Researcher: The target is an HAD-IIIA family hydrolase.

Target sequence: MPILAESDFSRRAAELEWILCDADGVLTDGGLYYDRRGHNQLRFDARDGLGLKLAQLAGLKVGILSGRDSAALERRASELKLEFLAMGVADKRAGLETFLTRHNTVARRIAYVGDDLPDLVVLGQCGLSFAPADAAQEVRDVVHRVLDNPGGHGAVREMVELVLRARGDWDQLFSRFTFDS

Starting minibinder sequence: HLSEEELRKLFKELADRVKAKIKEKRPDIEVFDVPTSPRYQTIMFKKGNVERHFEAFAKDDGSFKILYIKGGEKVEVSEEDLVDVGIELLDS

This is the structural model for those sequences.
């Protein structure tokens, strides 16, 4: 994938309506943890949580396309009040097609962050594509931006900041935290 | 050996049966399907902002193999149990 010029990145960022994320290896580090009863546990990064809330404050909608069926993931999506969660998505192409139809939108209005081969079908179509630093080589080779941070350790926060700065939204959001209400 | 038209009819009939059962049991749950190929469709159950996905594959005898992800594995579900499993996954 050719590297985008900064003006092309900014133009694409301005057209976004949605941020969609994979979960495993993106919102998490890919580790699978189980408690004493065998329930799956996931570790999420608090910085990503604030990042996604900042995207929502800027008017972007946030969703997850996950192959995993996880109560922990559902709990995380609920506490962040995400606009969309699909779990058990064995076919990311079908997941994306359903999403576009149901939300009356197009792939060019989506920023997607993915880390592994099942994500390629979404990354190749979306308006802006991102991969964490530790994503599969084949994914890193095709995205518009490879992030400096690994999955589950601030990658999604970094992606949101890049998008919001490119949109010109960052200073406005920052002032909401530093001035009186 | 089923034609593409026969397969489309089978999938429409399956979707119609599933949608009718859901409307009767849980009108708050939506069902829709996405064709991927003549013999394969994704069936989705949606409650609010949450979706659960099933893969439906048509067999030559007109029946379906239906799979979903449970505990990280693909698990088969019968058509008779499909609606109840979809509800259970959304109510979890």
């Amino acid at each position: 994938m050719p590297i985008l010029a900064e003006s092309d990145f900014s133009r694409r960022a301005a057209e976004l309506e949605w941020i969609l994320c994979d979960a495993d290896g993106v919102l998490t580090d890919g580790g699978l943890y189980y408690d004493r009863r065998g329930h799956n546990q996931l570790r999420f990064d608090a910085r990503d949580g604030l990042g996604l809330k900042l995207a929502q404050l800027a008017g972007l909608k946030v969703g997850i396309l996950s192959g995993r069926d996880s109560a922990a993931l559902e709990r995380r999506a609920s506490e962040l009040k995400l606009e969309f969660l699909a779990m058990g998505v064995a076919d990311k192409r079908a997941g994306l097609e359903t999403f576009l139809t149901r939300h009356n939108t197009v792939a060019r209005r989506i920023a997607y962050v993915g880390d592994d081969l099942p994500d390629l079908v979404v990354l190749g179509q979306c308006g802006l594509s991102f991969a964490p630093a530790d994503a599969a080589q084949e994914v890193r080779d095709v995205v518009h931006r490879v992030l400096d941070n690994p999955g589950g350790h601030g990658a999604v926060r970094e992606m949101v900041e890049l998008v919001l700065r490119a949109r010109g939204d960052w200073d406005q959001l920052f002032s909401r935290f530093t001035f009186d209400s | 050996h089923l034609s593409e038209e026969e397969l489309r009819k089978l999938f429409k009939e399956l979707a119609d049966r599933v949608k009718a059962k859901i409307k009767e049991k849980r009108p708050d749950i939506e069902v829709f399907d996405v064709p991927t190929s003549p013999r394969y469709q994704t069936i989705m159950f949606k409650k609010g902002n949450v979706e659960r996905h099933f893969e439906a594959f048509a067999k030559d005898d007109g029946s379906f193999k239906i799979l979903y992800i449970k505990g990280g594995e693909k698990v088969e579900v019968s058509e008779e149990d499909l609606v109840d499993v979809g509800i259970e996954l959304l109510d979890s």

All structures and binding outcomes discussed here are computed predictions, not measurements.

What happens when binder Glu51 is mutated to Phe?

Modeller: The design ranks far lower than the starting one. Glu51, on the binder's third strand, rests against target Phe84 and Ala86, while its backbone hydrogen-bonds to those of target Leu85 and Met87. With Phe, the binder cannot be placed reliably. The rigid ring may be hard to fit beside those paired backbones.

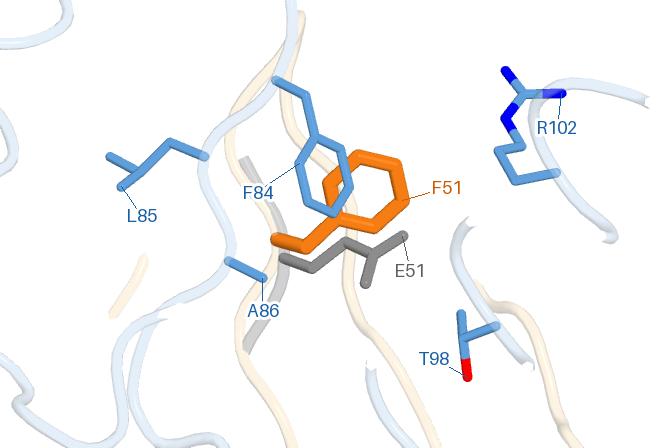
Binder Glu51 to Phe near target Phe84, Leu85 and Ala86, with the old side chain gray, the new one orange and target residues blue. Here and below, any dashes link polar atoms that lie close in one sampled model; a bond that most other predictions lack is treated as absent in the text.

Researcher: And binder Glu51 to Tyr?

Modeller: This is also predicted to destabilize the complex severely, so the starting design remains the parent. No dependable binding geometry emerges. Adding a hydroxyl does not rescue the ring, which suggests that shape matters near target Phe84 and Ala86.

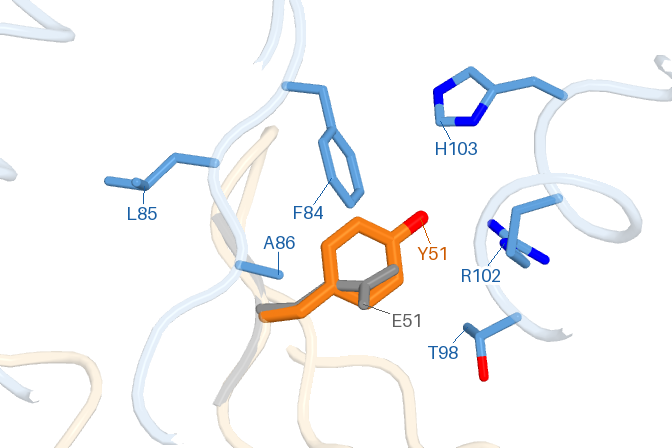
Binder Glu51 to Tyr, with target Phe84, Ala86, Thr98 and His103.

Researcher: What about Ile69 to Ser, on the binder's fourth strand?

Modeller: Predicted affinity decreases sharply. Ile69 covers Gly88 and Ala90 in a target loop, where small residues let a branched hydrophobic side chain approach closely. The Ser design has no trustworthy placement, plausibly because a short polar group cannot supply that cover. Ile stays.

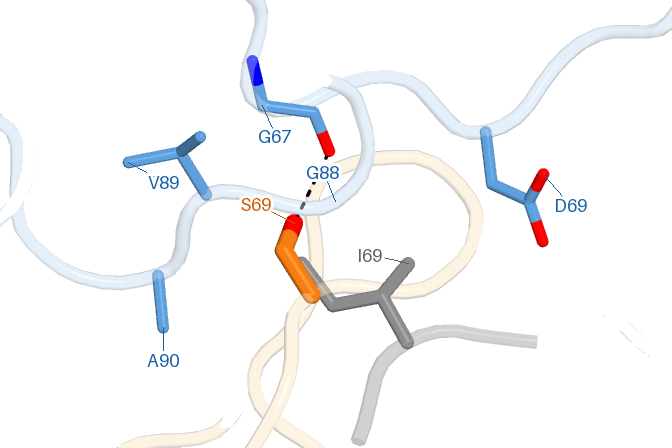
Binder Ile69 to Ser, with target Gly88, Val89 and Ala90.

Researcher: How does binder Arg52 to Tyr fare?

Modeller: It is predicted to be neutral and is not carried forward. Arg52, on the third strand, forms salt bridges with target Asp69 and Glu74, whereas Tyr lies against target Asp69 and Met87. The backbone of binder Gly71 gains a hydrogen bond to target Asp69, but binder Glu30 loses its salt bridge to target Arg102, and binder Phe32 and Glu55 lose touch with target Thr98 and Ala90, respectively. The gains and losses may cancel.

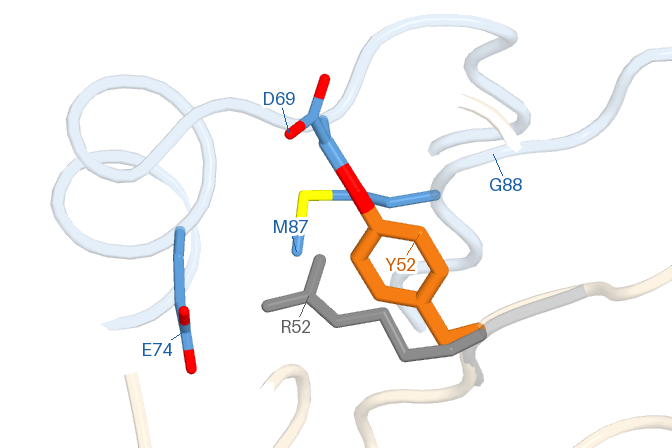
Binder Arg52 to Tyr, with target Asp69, Glu74 and Met87.

Researcher: What does Lys46 to Phe do on the binder's second strand?

Modeller: It is predicted to stabilize the complex, and this design becomes the parent. Lys46 only grazes target Arg102, while Phe sits against both Thr98 and Arg102 on a target helix. The likely benefit is that a positive charge near the arginine gives way to a broad nonpolar face.

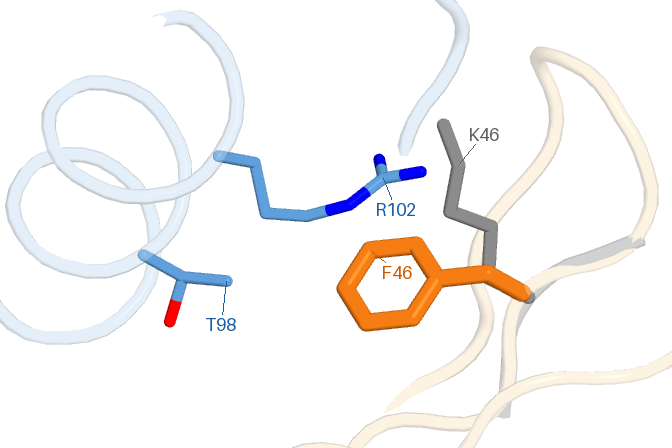
Binder Lys46 to Phe, with target Thr98 and Arg102.

Researcher: On that parent, what about binder Phe32 to Ile?

Modeller: The ranking is essentially unchanged, and Phe stays. On the first strand, Phe32 touches target Thr98. Ile touches target Arg102 instead, and binder Met44 picks up target Ala94. This looks like an even exchange of packing along the helix.

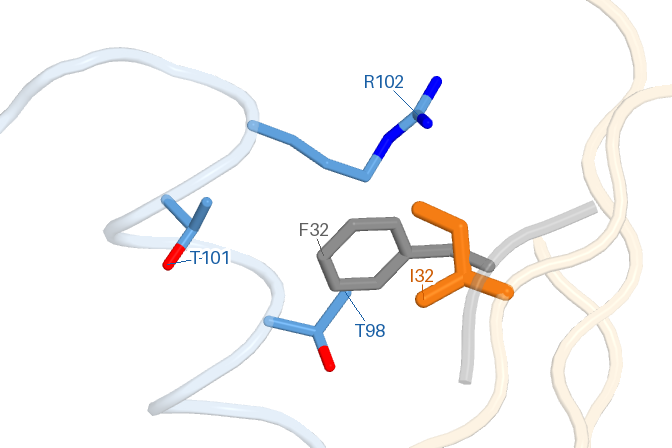
Binder Phe32 to Ile, with target Thr98, Thr101 and Arg102.

Researcher: And binder His53 to Phe?

Modeller: That is computed to be highly unfavorable. His53, on the third strand, lies against target Val89, and with Phe the binder's position becomes uncertain. Phe keeps a ring but is larger and lacks histidine's hydrogen-bonding nitrogens, so this target loop may prefer a polar neighbour.

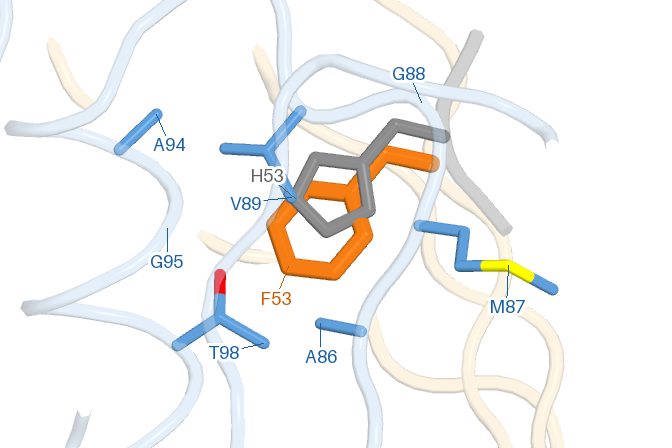
Binder His53 to Phe, with target Gly88, Val89 and Ala94.

Researcher: What comes of binder Phe46 to Tyr?

Modeller: Predicted affinity increases, making this the new parent. Phe46 contacts target Thr98 and Arg102. Tyr stays against that arginine, adds a hydrogen bond to it, and meets target Phe84 in place of Thr98. A ring with a polar tip seems well suited to this mixed aromatic and charged patch.

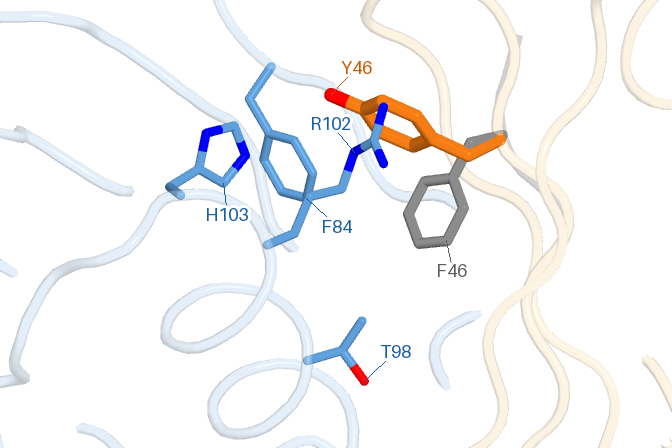
Binder Phe46 to Tyr, with target Phe84, Thr98 and Arg102.

Researcher: With Tyr46 in place, what about binder Glu51 to Met?

Modeller: The design ranks far higher and takes over as parent. Met preserves the backbone bonds to target Leu85 and Met87 and the contacts with target Phe84 and Ala86, and also reaches Gly95 and Thr98 on the target helix. Binder Tyr46 gains contact with target Thr98 and a hydrogen bond to target His103, and binder Glu30 settles against target Arg102, although binder Arg52 loses its salt bridge to target Glu74. Flexible, uncharged Met probably fills the space between the target's strand and helix without the cost of burying a carboxylate or fitting a ring.

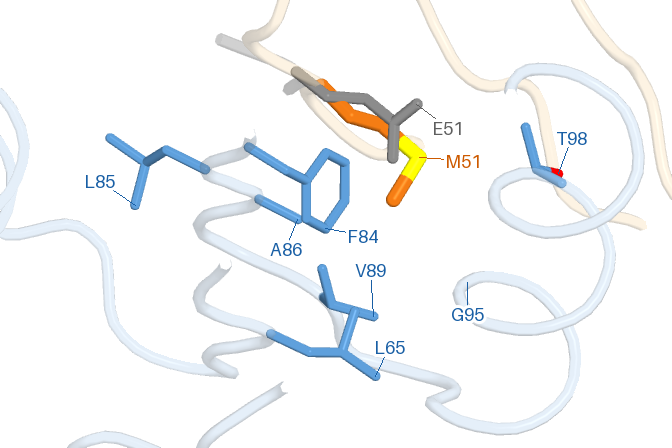
Binder Glu51 to Met, with target Phe84, Ala86, Gly95 and Thr98.

Researcher: How does binder Phe32 to Ile behave in this background?

Modeller: Here it is predicted to be strongly deleterious, so Phe is retained. Both side chains touch target Thr98 and Arg102, but with Ile the hydrogen bonds from binder Thr36 to target Arg93 and from binder Tyr46 to target His103 disappear, as does the contact of binder Met51 with target Gly95. The ring may help seat the sheet against the helix. A mutation that is neutral in one parent can be costly in another.

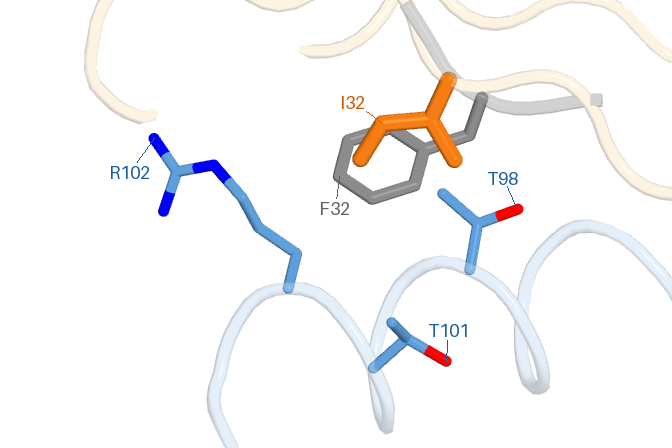
Binder Phe32 to Ile, shown beside target Thr98, Thr101 and Arg102.

Researcher: What about binder His53 to Lys?

Modeller: Predicted affinity decreases steeply. In this parent, His53 lies along target Gly88, Val89, Ala90 and Asp91. Lys might seem a natural partner for that aspartate, but the design yields no reliable bound structure, so contacts cannot explain the result. Confining a long, charged side chain against the loop may be too costly.

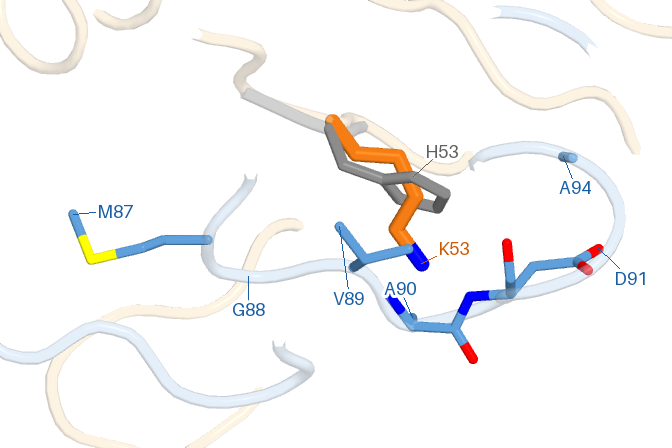
Binder His53 to Lys, laid onto the parent's pose, with target Val89, Ala90 and Asp91.

Researcher: And binder His53 to Gln?

Modeller: This mutation is computed to be favorable and is carried forward. Gln keeps contact with target Val89 and Asp91 and hydrogen-bonds to the backbone of target Ala90 and Asp91. Binder Thr42 also comes against target Asp91. A neutral amide appears to match the loop's backbone better than His does, with a combination of donor and acceptor that neither Phe nor Lys offers.

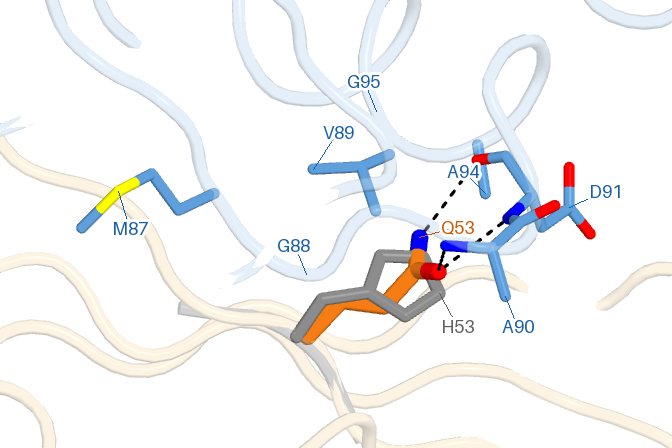
Binder His53 to Gln, with target Val89, Ala90 and Asp91.

Researcher: What is the effect of binder Met51 to Phe?

Modeller: It ranks lower than the parent, so Met remains. Phe holds the backbone pairing and the contacts with target Phe84, Ala86 and Gly95, but trades target Thr98 for Val89. The ring can be accommodated in this background, yet a flexible chain presumably follows the available space better.

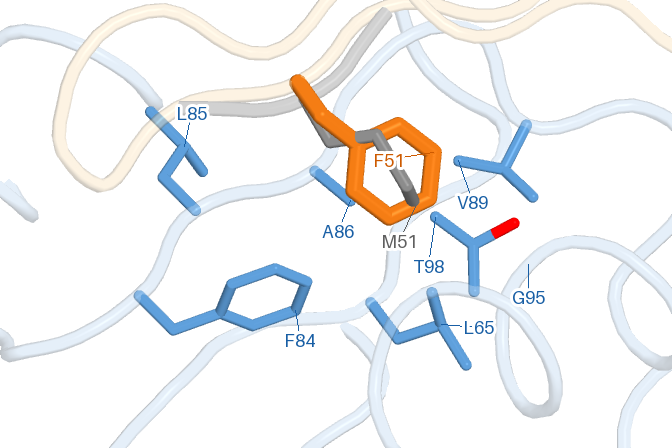
Binder Met51 to Phe, with target Phe84, Ala86, Val89, Gly95 and Thr98.

Researcher: What if binder Tyr46 goes back to Phe?

Modeller: Predicted affinity is about the same, and the parent keeps Tyr. Both rings contact target Phe84, Thr98 and Arg102, and Phe replaces the hydrogen bond to target His103 with simple packing. Despite the hydroxyl's earlier advantage, the ring seems to do most of the work in this background.

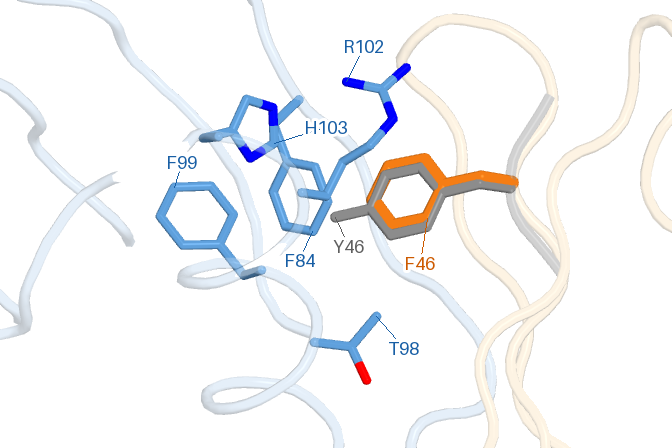
Binder Tyr46 to Phe, with target Phe84, Thr98, Arg102 and His103.

Researcher: How about Asn49 to Arg, in the loop before the binder's third strand?

Modeller: It is computed to be neutral, leaving the parent as it is. Both residues touch target Glu83 and keep a backbone bond to target Leu85. Asn hydrogen-bonds to the target backbone at Glu83, whereas Arg does so at Ala77 and Leu82 and also leans on that alanine. Meanwhile, binder Gly48 loses its backbone hydrogen bond to target Arg102, and binder Glu55 leaves target Ala90, which may offset the longer reach.

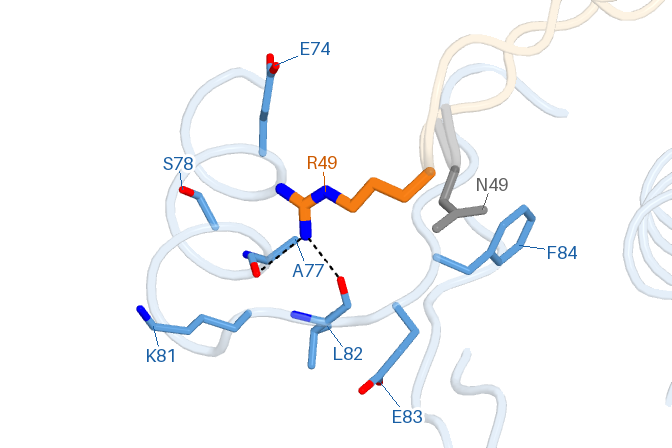
Binder Asn49 to Arg, with target Ala77, Leu82 and Glu83.

Researcher: And binder Tyr46 to Thr?

Modeller: That is predicted to destabilize the complex and is not kept. Thr touches and hydrogen-bonds to target Arg102 but gives up target Phe84, Thr98 and His103. Binder Met51 gains target Val89 and Phe99 while losing Gly95, and packing is lost between binder Glu30 and target Arg102 and between binder Gln53 and target Asp91. Thr is probably too short to span the patch that the ring covers.

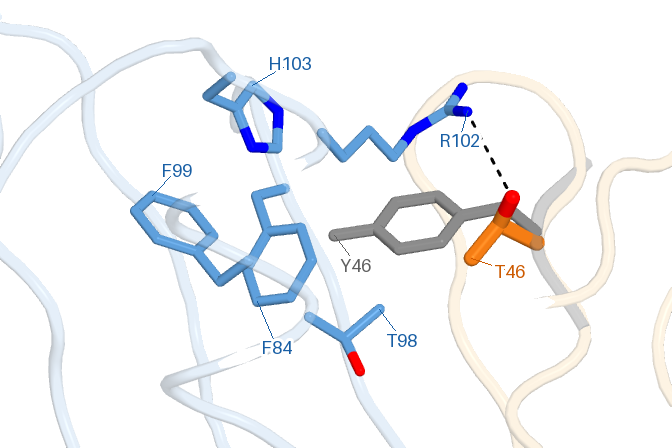
Binder Tyr46 to Thr, with target Phe84, Thr98, Arg102 and His103.

Researcher: Which design ranks highest overall?

Modeller: The one carrying binder Lys46 to Tyr, Glu51 to Met and His53 to Gln. It ranks far higher than the start, and its interface is predicted with confidence.

Its sequence is: HLSEEELRKLFKELADRVKAKIKEKRPDIEVFDVPTSPRYQTIMFYKGNVMRQFEAFAKDDGSFKILYIKGGEKVEVSEEDLVDVGIELLDS

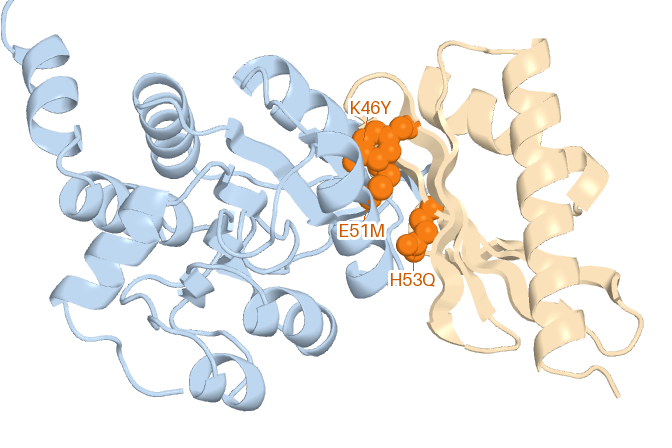
The whole final complex, with the target pale blue, the binder pale orange and the side chains that differ from the start as orange spheres.

Researcher: What does this target want from a binder?

Modeller: The predictions favor a sheet that pairs its backbone with target Leu85 and Met87, through binder positions 49 and 51, and lays side chains over the neighbouring helix and loop. Binder position 51 does best with flexible, hydrophobic Met reaching toward target Gly95 and Thr98. Binder position 46 favors an aromatic ring, Tyr or Phe, across target Phe84, Thr98 and Arg102. At binder position 53, the preference is for a neutral amide that bonds to the backbone of target Ala90 and Asp91.

They also favor keeping binder Phe32 against the helix once those neighbouring contacts are made, and binder Ile69 over target Gly88 and Ala90. The mutations at binder positions 49 and 52 rearrange contacts without predicted gain. The choices to avoid in the binder, on these predictions, are a ring or Glu at 51, Phe or Lys at 53, Lys or Thr at 46, and Ser at 69.